An arginine stood out on the helical face of this site, its long, charged side chain set beside a patch of leucine and valines, with a short strand nearby. It belonged to the target, a fungal NTF2-related export protein, and the binder was an antibody Fv. Every structure and binding effect described here was computed, not measured.

Target sequence: MANSLKEHVDTSSKGADAFVGIYYQLFDTQRPVLNRVYRDTSAILWNGNAFNGIGPFSEFYNKLSSSEHTVNAYDCHPLPTSTAPGTPGSMILNVSGTVKYSNESSARHFSQSFILSPDPTNGSFYVWSDCFRFV

Starting design: VH: EVQLVQSGAEVKKPGSSVKVSCKASGGTFRNYTISWVRQAPGQGLEWMGVIIPVFGTTNYAQKFQGRVTITADESTSTAYMELSSLRSEDTAVYYCARGILWLTWDSAIDYWGQGTLVTVSS VL: NFMLTQPHSVSESPGKTVTISCTRSSGSIGDDYYQWYQQRPGSAPTTVIYDDIIRPSGVPDRFSGSIDSSSNSASLTISGLKTEDEADYYCQSFDSSTGSYVFGGGTKLTVL

In silico complex, binder last:
Amino acid sequence: MANSLKEHVDTSSKGADAFVGIYYQLFDTQRPVLNRVYRDTSAILWNGNAFNGIGPFSEFYNKLSSSEHTVNAYDCHPLPTSTAPGTPGSMILNVSGTVKYSNESSARHFSQSFILSPDPTNGSFYVWSDCFRFV
Amino acid sequence: EVQLVQSGAEVKKPGSSVKVSCKASGGTFRNYTISWVRQAPGQGLEWMGVIIPVFGTTNYAQKFQGRVTITADESTSTAYMELSSLRSEDTAVYYCARGILWLTWDSAIDYWGQGTLVTVSS
Amino acid sequence: NFMLTQPHSVSESPGKTVTISCTRSSGSIGDDYYQWYQQRPGSAPTTVIYDDIIRPSGVPDRFSGSIDSSSNSASLTISGLKTEDEADYYCQSFDSSTGSYVFGGGTKLTVL
Repeated sequence: MANSLKEHVDTSSKGADAFVGIYYQLFDTQRPVLNRVYRDTSAILWNGNAFNGIGPFSEFYNKLSSSEHTVNAYDCHPLPTSTAPGTPGSMILNVSGTVKYSNESSARHFSQSFILSPDPTNGSFYVWSDCFRFV
Repeated sequence: EVQLVQSGAEVKKPGSSVKVSCKASGGTFRNYTISWVRQAPGQGLEWMGVIIPVFGTTNYAQKFQGRVTITADESTSTAYMELSSLRSEDTAVYYCARGILWLTWDSAIDYWGQGTLVTVSS
Repeated sequence: NFMLTQPHSVSESPGKTVTISCTRSSGSIGDDYYQWYQQRPGSAPTTVIYDDIIRPSGVPDRFSGSIDSSSNSASLTISGLKTEDEADYYCQSFDSSTGSYVFGGGTKLTVL
């Protein structure tokens, strides 16, 4: 029981480290590539604006000014296996930091929550849910 | 700047194996995937397999299943491809290639190595 | 499983425009992303288009990619052809059912 939970947390931590390590870098330097981490079924809430799937969301974020994200902290935890959304092996990832847009003089603080789910077709993760807010 | 530098050309006898290295620089190695693609003389590009270094997970083309092993060493930022039971038709240039996004095996390739010629002859 | 079919060769005069097709044999062209690689003789391939339409940094804007649902094909278009564009061009996509990259057979572009 205890060893199994520790193994799940360790696996989720490696996945979260890798996701955070590339997601904001791509958003800042190769933003169109982010289409690949979302699906038509992804549920996105961006500062209270809902987007259903990657199509509408990518149209939106590709119009944002150039950005520079700085991650201050993140945590992840595996979702319980009982009634958890997505496929088994999903995790919740919480990120806080700042983002500076090229058309603005100062950085904004943000909080972002992801649910990352395994993709059964390729064995990697995708964004099942994304909730972003300036704070 | 990103570079993928491969080991030098090799001449091998049928039935032996070869291990080609691919050292990556100019990025955070664990953020990317590494694919191996070969090209026989006068022929097109043929995908062999991919590794996701952060998890060590691999996927191989069916044609090479059982003969190819792809590995990665994060501490040296180096990927390896080993092909066993070599035959003359394995004579080709072998390329490593970096995928932009570790999250999927289908990520776009942004950089290619210079290629390693492997010649299999008696 | 699907195949990507390219013409074996195309040719066009300097300054003109050429389009290289990449036709998908089964399933919808829109189900997957398409990449294009250039390979000059004796050299490694380089990426000129990824994710259907995106040019990597350093690739001239006279290179463009497109998708045509009606012909179930992806295309690479090179306008203002230069003699240095003479190369082999490969399209590539991904087959999620096998987890494999799929390459087209390649197209030799001759600039006359």

Binder residues carry H: for the heavy chain or L: for the light, and target residues have no prefix. Numbering runs sequentially along each chain, not by an antibody scheme. Each variant was compared with the baseline, the best design up to that point.

The first variant carried H:D106Y, trading a CDR-H3 carboxylate for an aromatic ring. The starting design could not be placed reliably on the target, so the aspartate's partners were unknown. In this model, the swap appeared to leave the binder worse at binding. The variant's placement was also uncertain, leaving no contacts to explain the result, and the aspartate stayed.

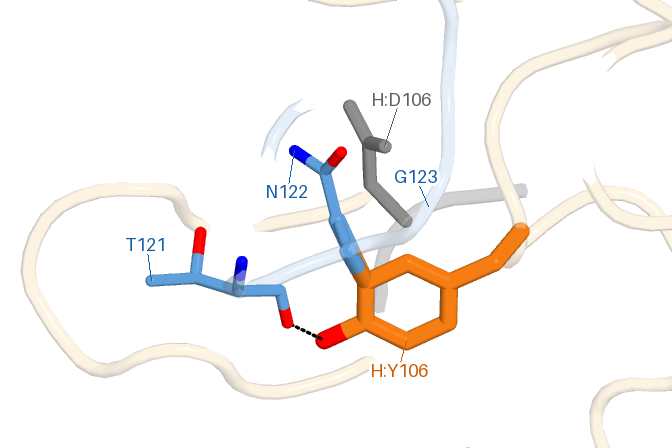
H:D106Y near target T121, N122 and G123, with the old binder laid onto the new pose, the old side chain gray, the new one orange and the target blue. The close-ups each come from a single predicted structure, whose polar contacts are dashed; some don't hold up in repeat predictions, and the text doesn't count them.

H:W102A cut a CDR-H3 tryptophan, whose contacts were likewise unknown, down to a methyl group. Under this swap, predicted affinity moved sharply upward. The binder now took a definite position, with H:A102 against A18 and I22. Probably the loop lay too close to this helix to accommodate an indole. This variant became the baseline.

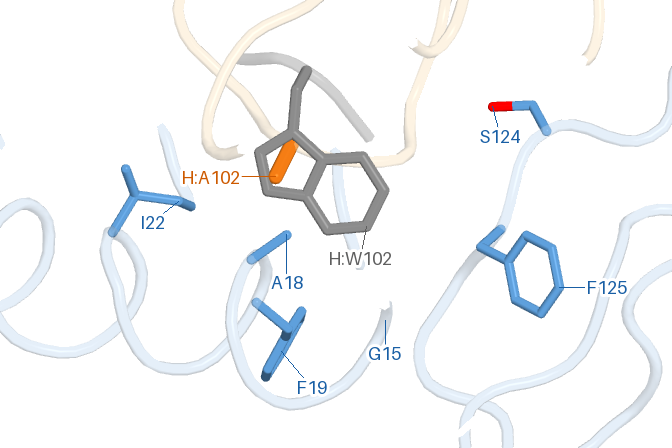
H:W102A with target G15, A18, F19, I22, S124 and F125.

The next variant paired H:N31H in CDR-H1 with L:G99N in CDR-L3. H:N31 had rested on G21 and I22, while L:G99 only grazed N122. With this pair, modelled binding got better, and both swaps were carried forward. H:H31 added A18 to the old contacts, and L:N99 lay against N122 and hydrogen-bonded to its backbone. Elsewhere, H:R30 gained a salt bridge to D17 and H:T104 met S124, while L:S96 lost a backbone hydrogen bond to N122. Fuller coverage of the helix may have helped, but neither swap could be credited alone.

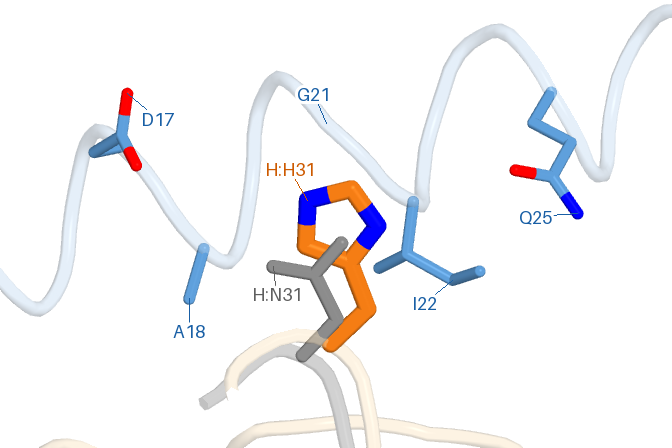
H:N31H with target D17, A18, G21, I22 and Q25.

H:R30K and L:D51Q changed two salt-bridging residues: H:R30 had paired with D17, and L:D51, in CDR-L2, with the site's arginine, R36. In the calculations, the pair appeared to compromise binding severely, and the binder no longer had a dependable placement. Lysine kept its position's charge whereas glutamine did not, making the R36 bridge the likelier casualty, though the swaps were not tested separately.

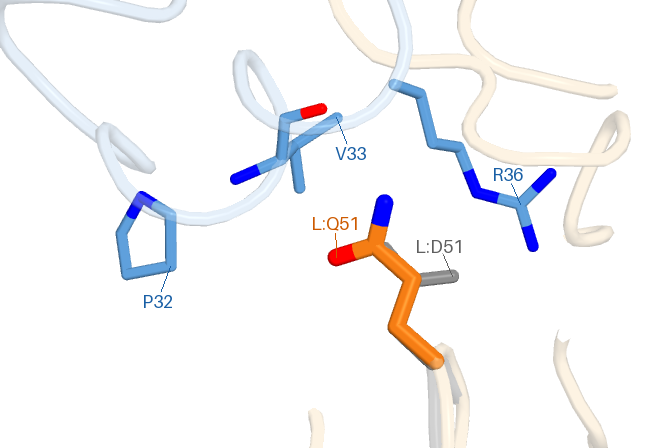
L:D51Q with target P32, V33 and R36, the variant laid onto the earlier design's pose.

H:L101E put an acid where a CDR-H3 leucine had nestled among L26, V33, R36 and V37. The model left this variant far worse at binding, with no trustworthy structure for the complex. Although R36 offered a positive charge, the other neighbors were hydrocarbon, and stripping water from a carboxylate there probably cost more than any ion pair could repay.

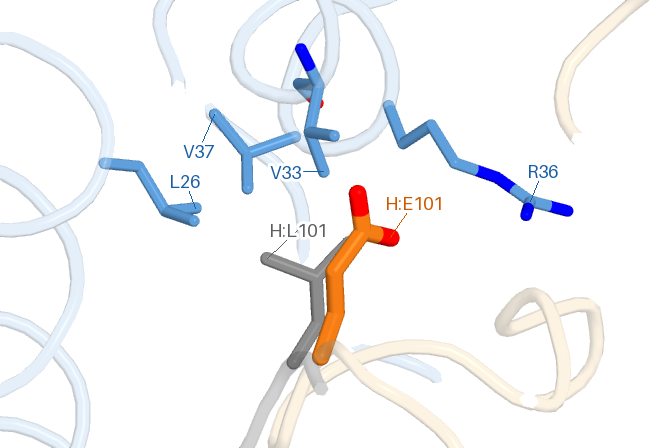
H:L101E with target L26, V33, R36 and V37.

Another variant combined H:L101D, at that same leucine, with H:H31Y, at the histidine touching A18, G21 and I22. Under these swaps, computed affinity dropped steeply, and no contacts could be assigned with confidence. A second acid at H:101 fitted the idea that this patch disfavored buried charge, while the tyrosine's own effect remained unknown.

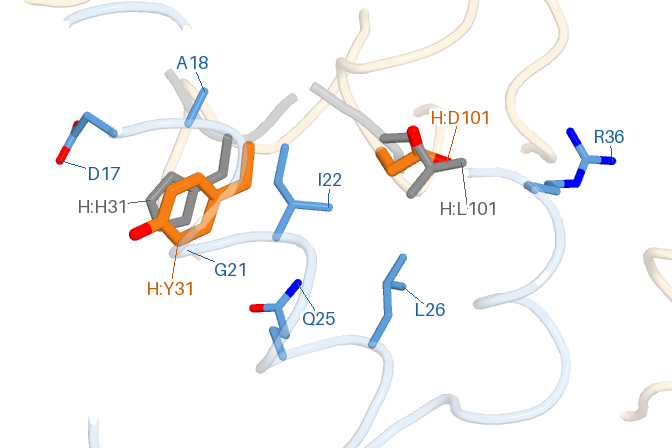
H:H31Y and H:L101D with target A18, G21, I22, L26 and R36.

H:L103W and L:Y50W introduced tryptophans in CDR-H3 and the light framework. H:L103 had touched G15 and F125, sharing a backbone-to-backbone hydrogen bond with the latter, and L:Y50 had hydrogen-bonded to Q30 and leaned on V33. When it came to this pair, predicted binding got worse. H:W103 kept the backbone bond and reached A18, F19, I22, V37 and F125, while L:W50 touched Q30 and V33 without the hydrogen bond. Meanwhile H:F55 lost F125, H:L101 lost V33 and H:A102 lost A18. The larger rings may have gained contact at their neighbors' expense, though the blame could not be divided.

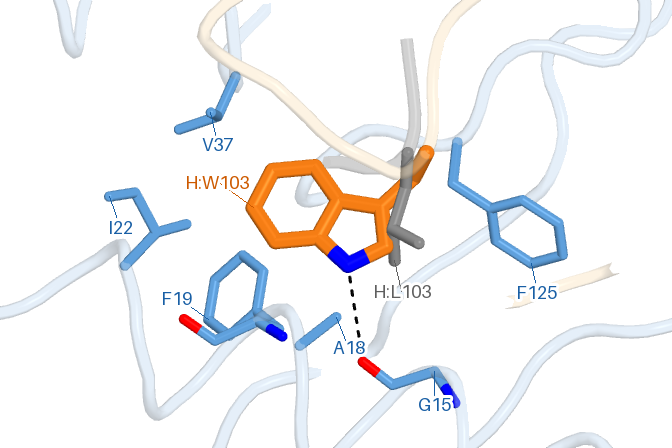
H:L103W with target G15, A18, F19, I22, V37 and F125.

H:I100V shortened an isoleucine lying on L26 and V33, and H:L103R, in the same variant, replaced the leucine beside G15 and F125. Together they appeared to weaken modelled binding greatly, leaving the binder's position unresolved. A charged guanidinium in nonpolar surroundings seemed a greater burden than one missing carbon, but that was an inference from chemistry.

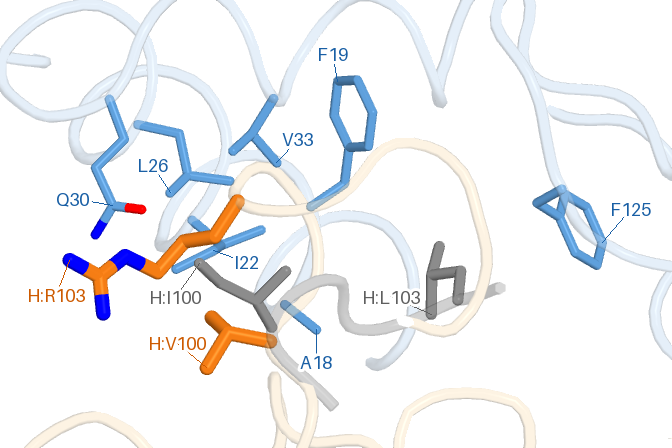
H:L103R and H:I100V with target F19, I22, L26, V33 and F125, the variant laid onto the earlier design's pose.

H:V54Y came together with H:W105T. The CDR-H2 valine had sat against K14 and A18. The tryptophan had covered S124, bonded to it through its own backbone, and hydrogen-bonded to the backbone of N122. In this model, the binder came out far worse at binding and could not be placed with confidence. Tyrosine may have crowded the helix, threonine may have fallen short of N122, or both.

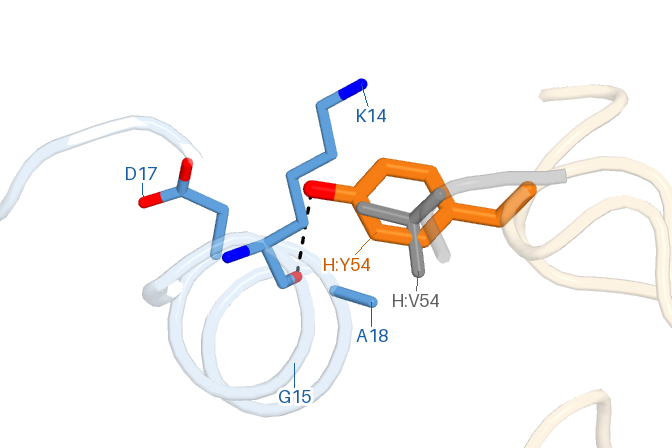
H:V54Y with target K14, G15, D17 and A18.

L:N99P replaced the asparagine that touched N122 and hydrogen-bonded to its backbone. Under this swap, predicted affinity hardly moved. Proline still lay against N122 but made no hydrogen bond, suggesting that the bond added little, or that a stiffer loop made up for it. The baseline kept asparagine.

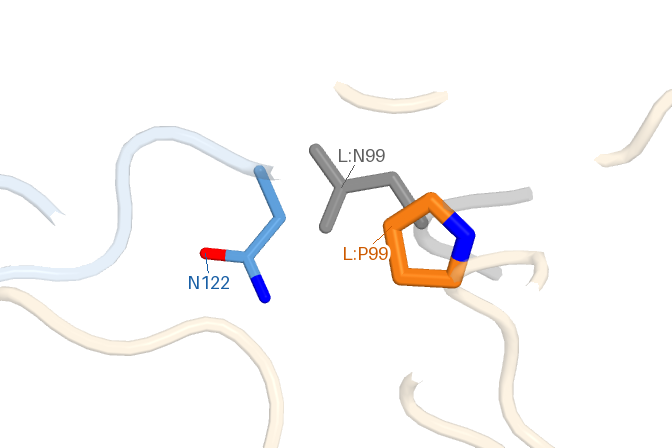
L:N99P with target N122.

H:A108V enlarged a CDR-H3 alanine that had only brushed R36. Here, computed binding got better. Valine pressed against both V33 and R36, and H:L103 gained F19, although H:Y32 lost I22 and H:L101 lost V33 and V37. The branched side chain probably filled a gap that alanine had left open. This variant became the baseline.

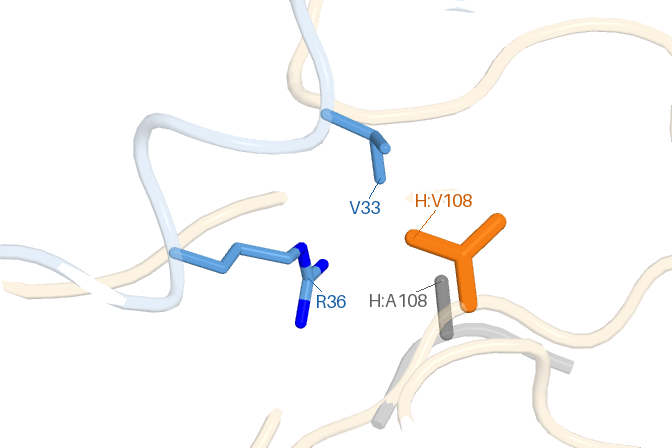
H:A108V with target V33 and R36.

H:V108W then put an indole in place of that valine between V33 and R36. By the calculations, it appeared to compromise binding. Tryptophan retained V33 but not R36, and L:I54 came away from P32, while H:Y32, H:I100 and H:L101 regained I22, L26 and V33, respectively. The space seemed to suit an intermediate size, so valine stayed.

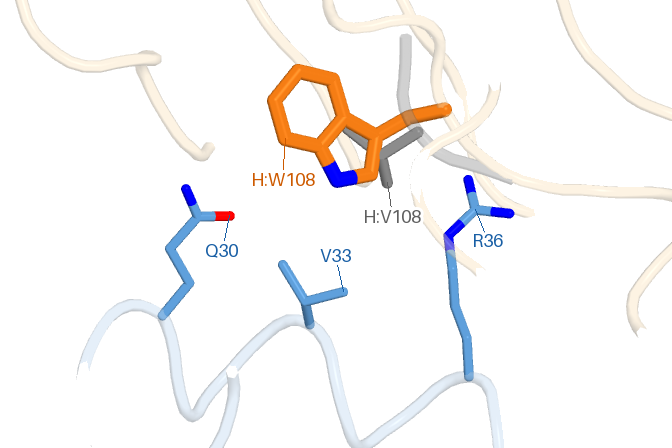
H:V108W with target Q30, V33 and R36.

H:L103T placed a small polar residue where leucine now touched G15, F19 and F125. In this model, it appeared to leave the binder far worse at binding. Threonine preserved the backbone hydrogen bond with F125 but none of the packing, implying that the bond alone was insufficient without a nonpolar side chain long enough to fill the pocket.

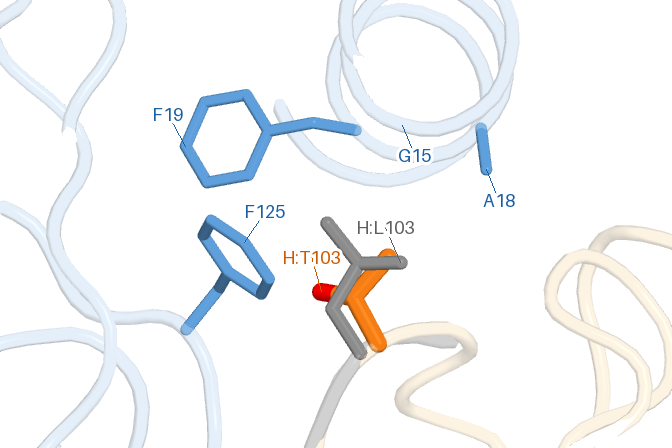
H:L103T with target G15, A18, F19 and F125.

H:I100L shifted the branch point of an isoleucine that, in this baseline, touched V33. Under this swap, expected affinity stayed about level. Leucine reached both L26 and V33, H:Y32 touched I22 and hydrogen-bonded to Q25, and H:L101 regained V33. However, L:Y50 lost its bond to Q30 and L:I54 lost P32. Gains and losses plausibly cancelled, and isoleucine was retained.

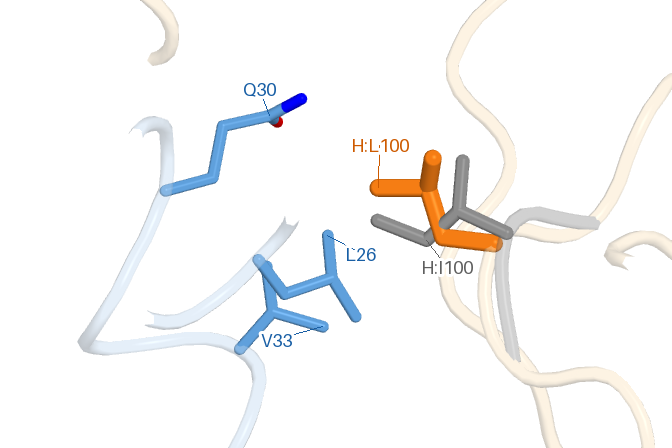
H:I100L with target L26, Q30 and V33.

H:L103F substituted an aromatic ring for the leucine against G15, F19 and F125. With this swap, predicted binding got much worse. Phenylalanine contacted F19, I22, V37 and F125, but the G15 contact and the backbone bond to F125 disappeared. H:W105 also stopped packing against S124, while H:F55 gained K14. The rigid ring may have pulled the loop off the strand. Since the larger tryptophan had kept that bond in a different background, shape seemed to matter as well as size.

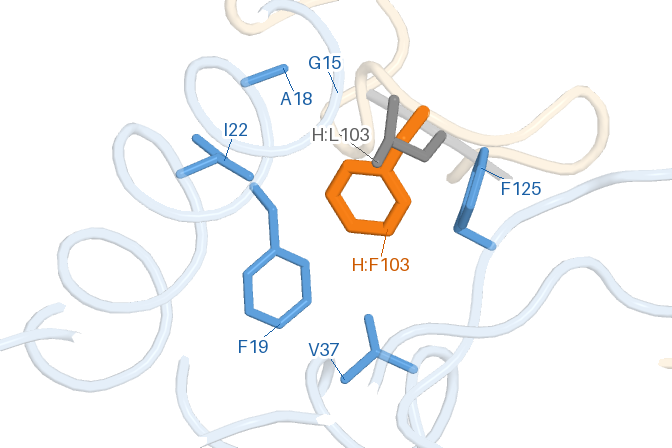
H:L103F with target G15, A18, F19, I22, V37 and F125.

The best design overall carried H:N31H, H:W102A, H:A108V and L:G99N. It was predicted to bind far better than the start, through a confidently modelled interface.

Final design: VH: EVQLVQSGAEVKKPGSSVKVSCKASGGTFRHYTISWVRQAPGQGLEWMGVIIPVFGTTNYAQKFQGRVTITADESTSTAYMELSSLRSEDTAVYYCARGILALTWDSVIDYWGQGTLVTVSS VL: NFMLTQPHSVSESPGKTVTISCTRSSGSIGDDYYQWYQQRPGSAPTTVIYDDIIRPSGVPDRFSGSIDSSSNSASLTISGLKTEDEADYYCQSFDSSTNSYVFGGGTKLTVL

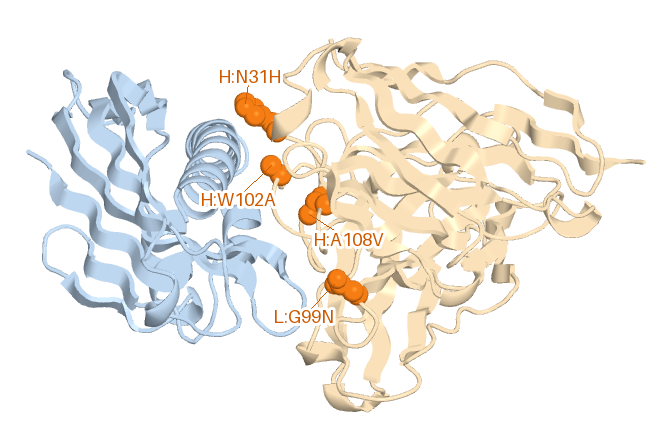
The whole final complex, with the target pale blue, the binder pale orange and the side chains that differ from the start as orange spheres.

Against this target, the predictions favored a CDR-H3 with closely sized nonpolar side chains: alanine at H:102 by the helix bearing A18, leucine at H:103 against G15, F19 and F125, and isoleucine or leucine at H:100 over V33. The loop held the strand through backbone bonds from H:L103 to F125 and from H:W105 to S124. R36 was the hub, packed by H:L101, H:V108 and L:Y33, salt-bridged by H:D106 and L:D51, and hydrogen-bonded by L:Q35. Around this core, H:R30 paired with D17, L:Y50 bonded to Q30, and H:H31, H:V54 and H:F55 covered the helix, while L:99 accepted asparagine or proline.

The predictions disfavored tryptophan at H:102 or H:108, an acid at H:101, tyrosine at H:106, and polar or aromatic replacements at H:103. On the weaker evidence of paired swaps, they also favored leaving H:R30, L:D51, H:V54 and H:W105 alone. Broadly, they favored acids and snug aliphatic side chains around the arginine, with charge kept out of the hydrophobic patch beside it.